# Substitutions in a nanobody against a cyanobacterial ArsR regulator

The target was an ArsR family transcriptional regulator from Cyanobacterium, possibly a single domain of it.

Target sequence: MPSSNLSGMLTCFRALSDPIRLNVINLLQEKEMCVGDICLALKIAQPKLSFHLRVLRESGLLQTRQEGRWIYYRLNPLQFQALIESLAQSASD

Starting nanobody, numbered sequentially like the target: QVQLQESGGGLVQAGGSLRLSCAASGSTSNILGMGWYRQAPGKQRELLASITTAGVTSYADSVKDRFTISRDNAKNTVYLQINSLKPEDTAVYYCNSDYESEDGLAVNYWGQGTQVTVSS

The two are predicted to dock like this:
Amino acid sequence: MPSSNLSGMLTCFRALSDPIRLNVINLLQEKEMCVGDICLALKIAQPKLSFHLRVLRESGLLQTRQEGRWIYYRLNPLQFQALIESLAQSASD
Amino acid sequence: QVQLQESGGGLVQAGGSLRLSCAASGSTSNILGMGWYRQAPGKQRELLASITTAGVTSYADSVKDRFTISRDNAKNTVYLQINSLKPEDTAVYYCNSDYESEDGLAVNYWGQGTQVTVSS
Repeated sequence: MPSSNLSGMLTCFRALSDPIRLNVINLLQEKEMCVGDICLALKIAQPKLSFHLRVLRESGLLQTRQEGRWIYYRLNPLQFQALIESLAQSASD
Repeated sequence: QVQLQESGGGLVQAGGSLRLSCAASGSTSNILGMGWYRQAPGKQRELLASITTAGVTSYADSVKDRFTISRDNAKNTVYLQINSLKPEDTAVYYCNSDYESEDGLAVNYWGQGTQVTVSS
């Protein structure tokens, strides 16, 4: 099973290899946030932030949740756990 | 703008299997990922599985050993194979898409749902 997850793991590492995206992940560890709140917290314009949010969503590291007309971004803990387990398996050899 | 149509539900005996399909049409190139949810009567809708255009999947703990999500990009269709079904899996199963507008905003589209009924 480890070899079948390699493409997904690579995609996750590529998504994590950016200081803005790491800051987004750190910010979302405490709570879900809408795009406007993330823009304010990181002092980044929305078009630039939306690009980074897209990369994180494509990797599966972020999910969205709709509440009314608001879209909230949150970490996908199952994807982070899968990545951690894949790395731990490699290190145990 | 996308339209989602689920199919493949029905009545099945406990221990059985079904394969659900969700066909996407419209502006499908803007879809970043798709997922399956279910909602039993009187319960909140729960996320079961998702798959991104990069092929990254995730599963809820309650189903990860029994359910498998897959995608056929040529048909713009995602599938949910649901095995070892139990009466508590009885619900309406919904397909969802994570769509990105031209302005870079996330938009969610939903199908109408397909009923799965598991008899003991």

Every structure and outcome here is a computed prediction, and none rests on a measurement.

## Y59I and D98Y

With Y59I and D98Y, the nanobody was predicted to bind far more loosely than the starting design, which remained the running best. Y59 in CDR2 had only grazed target L78, while D98 in CDR3 had formed a salt bridge with target R57. The mutant could not be placed reliably on the target. Losing that charge pair was a plausible cause, though neither substitution was tested alone.

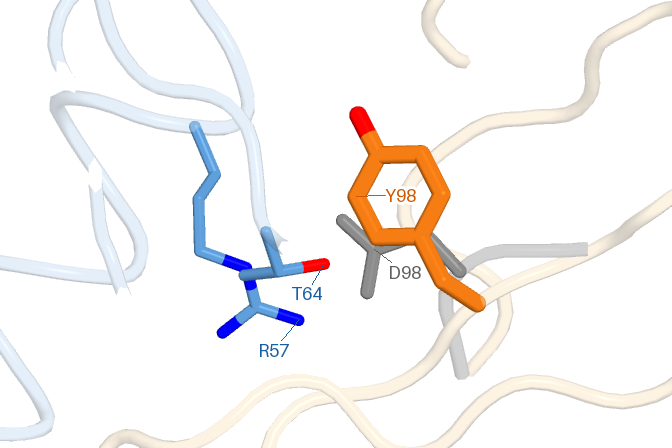
D98Y near target R57 and T64, overlaid on the earlier pose, with the old side chain gray, the new one orange and target residues blue. Throughout, dashed lines are the polar contacts of just the one model drawn; the discussion ignores those that don't recur across predictions.

## A54M

The A54M mutant outperformed the running best in predicted binding and replaced it. The alanine in CDR2 had scarcely reached target E58, whereas methionine lay against both E58 and target T11. Its long, flexible, nonpolar side chain probably filled space that a methyl group had left empty.

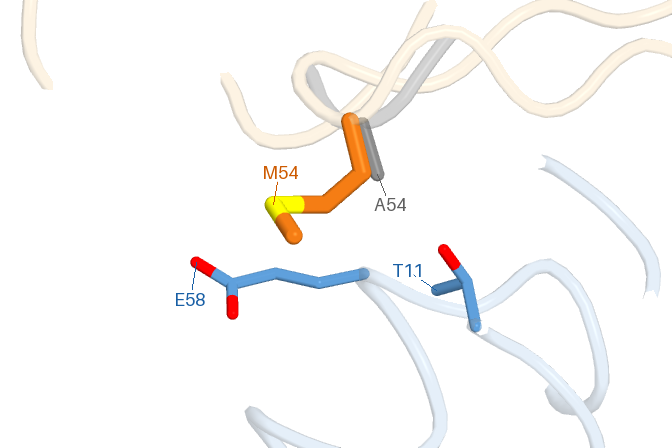
A54M beside target T11 and E58.

## Y59E and N108K

Y59E with N108K was a large predicted setback, and the pair was dropped. N108 in CDR3 had gripped a target strand, hydrogen bonding to T64 and, through its own backbone, to Q66. Lysine cannot mimic a short amide, and glutamate at binder position 59 put a charge near the nonpolar target L78. Either could have explained why no dependable binding arrangement emerged.

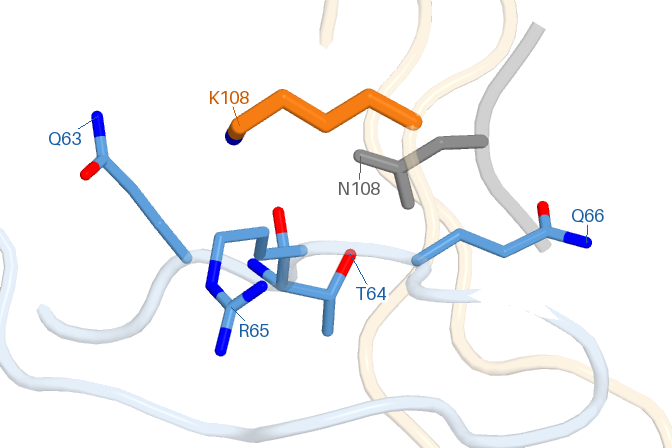
N108K overlaid on the earlier pose, beside target Q63 to Q66.

## V56L

When V56L was applied, predicted binding went down, so valine stayed. Leucine kept this CDR2 position's contacts with target T11 and S59 and added target G8. However, binder T52 lost its hold on target E58, including a hydrogen bond to that residue's backbone, and binder M54 left target T11. The larger side chain seemed to have pushed its neighbours out of place.

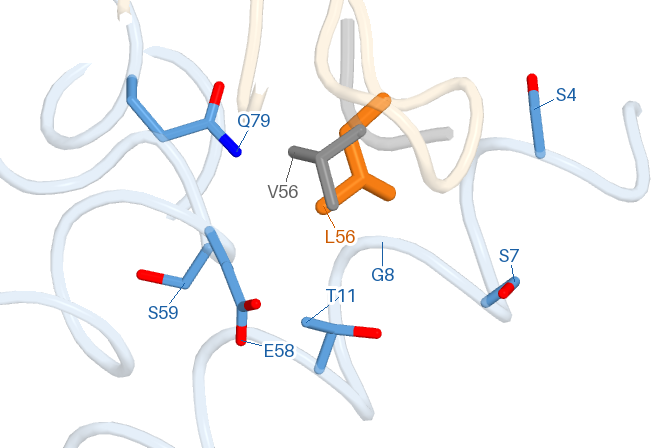
V56L among target residues including G8, T11, E58 and S59.

## L32E and E100F

Against the running best, L32E with E100F scored far worse in prediction and was discarded. L32 in CDR1 had rested on R54, R57 and E58 of a target helix, and E100 in CDR3 had formed salt bridges with both arginines. The mutant had no trustworthy placement. Phenylalanine removed a charge that suited the arginines, while the new glutamate may have been repelled by target E58.

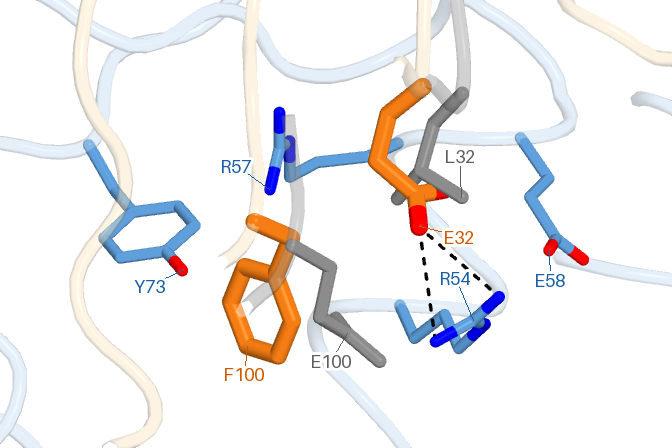
L32E and E100F with target R54, R57, E58 and Y73.

## T53V and L105K

Carrying T53V and L105K, the nanobody was expected to bind about as tightly as the running best, and neither was kept. In CDR2, valine leaned on target E58, which threonine had only brushed. In CDR3, lysine gave up leucine's faint contact with target Q46. These small changes may have cancelled, or each may have mattered little.

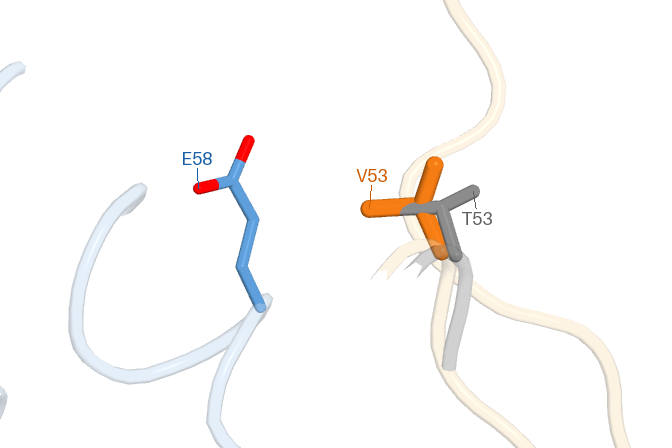
T53V next to target E58.

## S58Y, Y59H, G104S and L105G

With S58Y, Y59H, G104S and L105G in place, the running best remained by far the better predicted binder. S58 in CDR2 had sat against target L78 and Q79, while the other replaced residues had only skimmed target L78, S50 and Q46. The modelled complex became uncertain. Tyrosine may have crowded the serine's site, or moving a glycine may have reshaped CDR3.

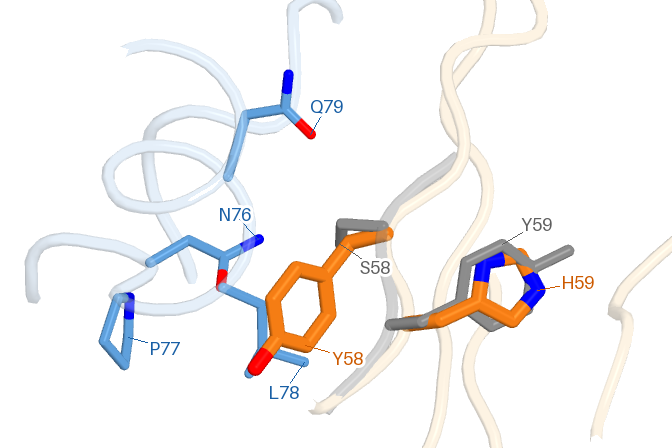
S58Y and Y59H overlaid on the earlier pose, near target N76 to Q79.

## M54G, T57A, L105Y and N108Q

M54G, T57A, L105Y and N108Q together amounted to a major predicted setback and were not retained. No convincing complex was found. Glycine removed the methionine that had covered target T11 and E58, and glutamine lengthened the amide that had hydrogen bonded to target T64. These were likelier culprits than the changes at binder T57 and L105, which had hardly met the target, but none was isolated.

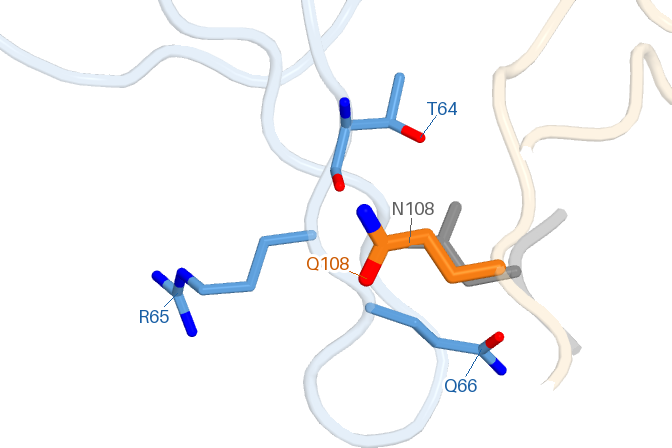
N108Q overlaid on the earlier pose, beside target T64, R65 and Q66.

## T53Y and Y59R

Applying T53Y and Y59R sent predicted binding sharply down, leaving the running best unchanged. The original CDR2 residues had made only glancing contact with target E58 and L78, so lost contacts did not explain why the mutant lacked a clear position. A bulky ring by E58 or a charge by L78 may have fitted poorly.

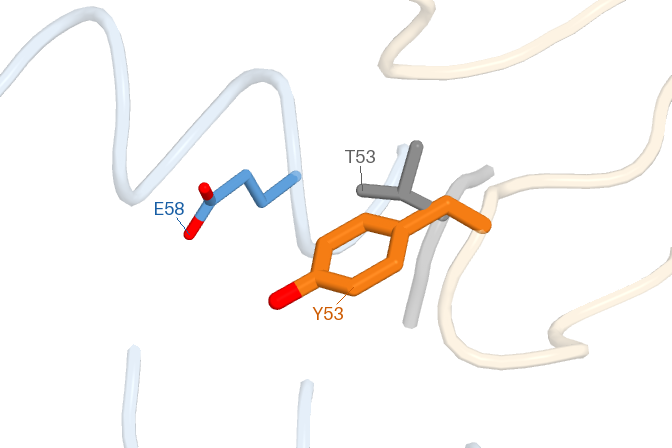
T53Y near target E58.

## A106D

A106D ranked far below the running best in prediction and was set aside. The alanine in CDR3 had nestled against T64 and Y73 on the target's strands, and with aspartate the binder could no longer be placed with confidence. Although target R57 was nearby, the cost of stripping water from a carboxylate in this close-fitting site probably outweighed any attraction.

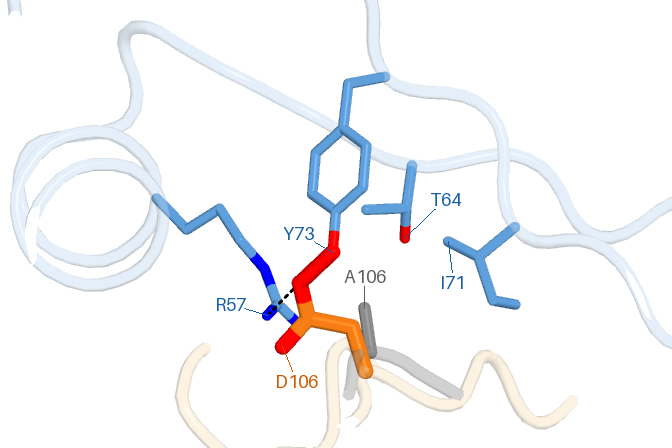
A106D among target R57, T64, I71 and Y73.

## S50T and N108F

The nanobody bearing S50T and N108F was predicted to bind more loosely, and was not carried forward. Threonine in CDR2 lost serine's slight contact with target N76. Phenylalanine spread over target T64, Q66 and I71, but asparagine's hydrogen bonds disappeared, and binder L32 slipped off target E58. The added nonpolar contact apparently did not repay those losses.

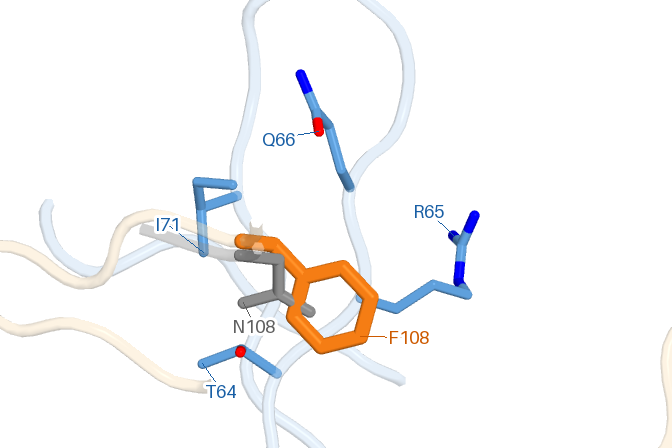
N108F against target T64, R65, Q66 and I71.

## L32V and T53N

Once L32V and T53N went in, the running best was outperformed in the model, and both were kept. Valine preserved leucine's contacts with target R54, R57 and E58. Asparagine settled against target E58 and hydrogen bonded to it, as an amide donor readily can with a carboxylate. That bond was the most visible gain, although valine may also have contributed.

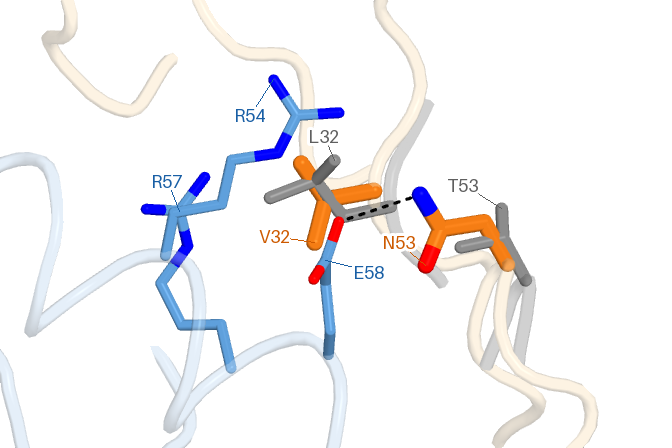
L32V and T53N with target R54, R57 and E58.

## Y59F and A106V

The predicted result for Y59F with A106V was a large setback, so the running best stood. Binder Y59 had lightly touched target L78, and A106 now only skirted target R57, T64, I71 and Y73. Removing a hydroxyl and enlarging an alanine were modest changes, yet the mutant found no reliable placement. The contacts did not explain why.

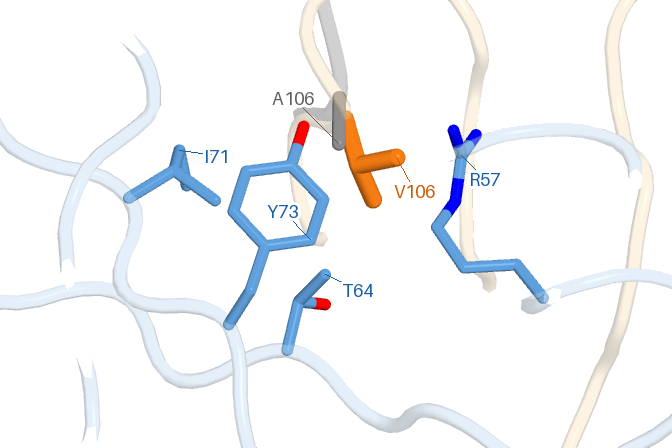
A106V overlaid on the earlier pose, among target R57, T64, I71 and Y73.

## N53Q and A106T

With N53Q and A106T applied, expected binding fell steeply, and both were dropped. The model gave no dependable complex. Glutamine's extra methylene may have spoiled the hydrogen bond from binder position 53 to target E58, or threonine's hydroxyl may have been unwelcome near target I71.

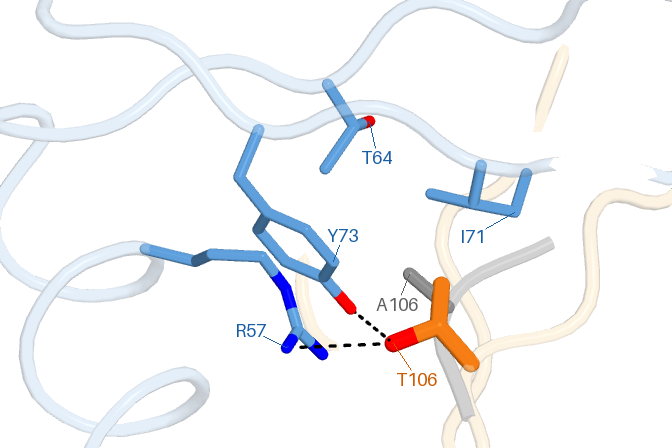
A106T near target R57, T64, I71 and Y73.

## G33S, Y59F, A106V and V107K

Compared with the running best, G33S, Y59F, A106V and V107K gave better predicted binding, and all were adopted. V106 now pressed against target R57 and I71. S33 in CDR1 made no lasting target contact, while F59 still grazed target L78 and K107 grazed target Q66 and I71.

Elsewhere, binder S58 regained contact with target L78 and Q79, and N108 added a hydrogen bond to the backbone of target Q66. Binder E100 lost its close fit with target R54, and G104 its backbone hydrogen bond to target S50. Since Y59F and A106V had fared badly as a pair, G33S, V107K or both evidently changed their effect, perhaps by adjusting the loops.

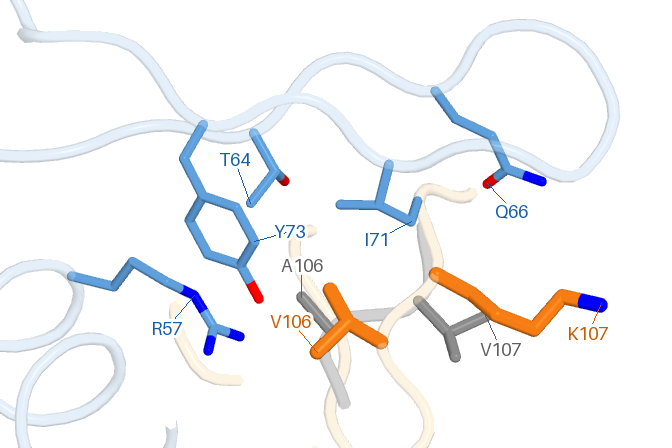
A106V and V107K with target R57, T64, Q66, I71 and Y73.

## V32P, N53T, V106I and N108S

Given V32P, N53T, V106I and N108S, the nanobody was predicted to bind far more loosely, and none was kept. Every replaced residue had engaged the target, and the mutant's position became uncertain. The shorter threonine and serine may have missed target E58 and T64, proline may have distorted CDR1, and isoleucine may have crowded target R57 and I71.

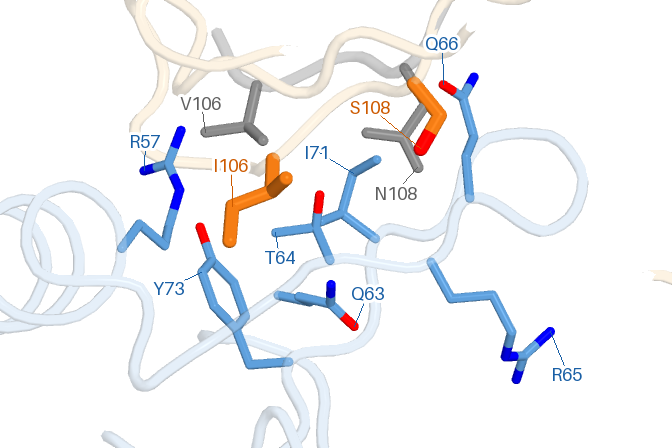
V106I and N108S overlaid on the earlier pose, near target residues including R57, T64, Q66 and I71.

## M34V and T57Y

The mutant with M34V and T57Y outdid the running best in predicted binding and took its place. T57 in CDR2 had just brushed target Q79, whereas tyrosine reached N5 in the target's N-terminal loop. The ring plausibly extended the interface. Binder position 34 in CDR1 had no stable target contact either way, though an indirect effect remained possible.

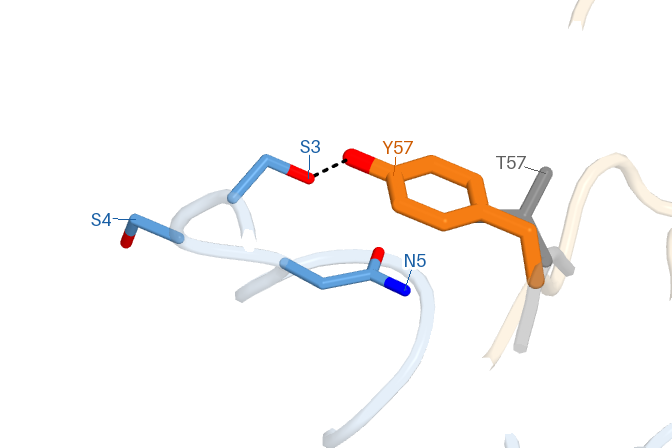
T57Y beside target S3, S4 and N5.

## The final design

That mutant was the overall best, with a confidently modelled interface and far better predicted binding than the start. It carried L32V, G33S, M34V, T53N, A54M, T57Y, Y59F, A106V and V107K.

Final sequence: QVQLQESGGGLVQAGGSLRLSCAASGSTSNIVSVGWYRQAPGKQRELLASITNMGVYSFADSVKDRFTISRDNAKNTVYLQINSLKPEDTAVYYCNSDYESEDGLVKNYWGQGTQVTVSS

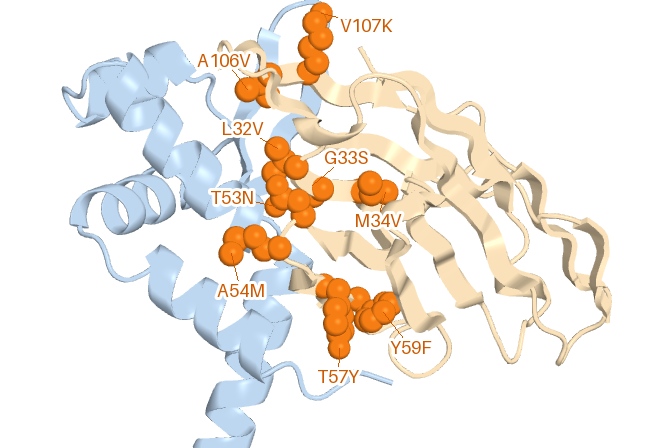
The final complex, with the target pale blue, the binder pale orange and side chains that differ from the start as orange spheres.

## What this target wants from a binder

The predictions favored acidic side chains at binder positions 98 and 100 facing target R57 and R54, with a nonpolar residue at 32 resting on the same helix. Around target E58, they favored hydrogen bonds from binder T52 and N53, with M54 bridging to target T11 and a compact V56 alongside.

On the target's strands, they favored binder N108 for its hydrogen bonds to T64 and Q66, and a small nonpolar residue at binder position 106, where valine helped only in a design that also had G33S and V107K. At the edges, the favored design set Y57 against target N5 and S58 against target L78 and Q79. Its framework placed L47 on target L78 and paired K64 with target E85, though binder D61 also lay near that like charge.

The clearest things to avoid, each tested alone, were leucine at binder position 56 and aspartate at 106. Every mutant that replaced binder D98, E100 or N108 was also predicted to bind worse, although each carried other substitutions too.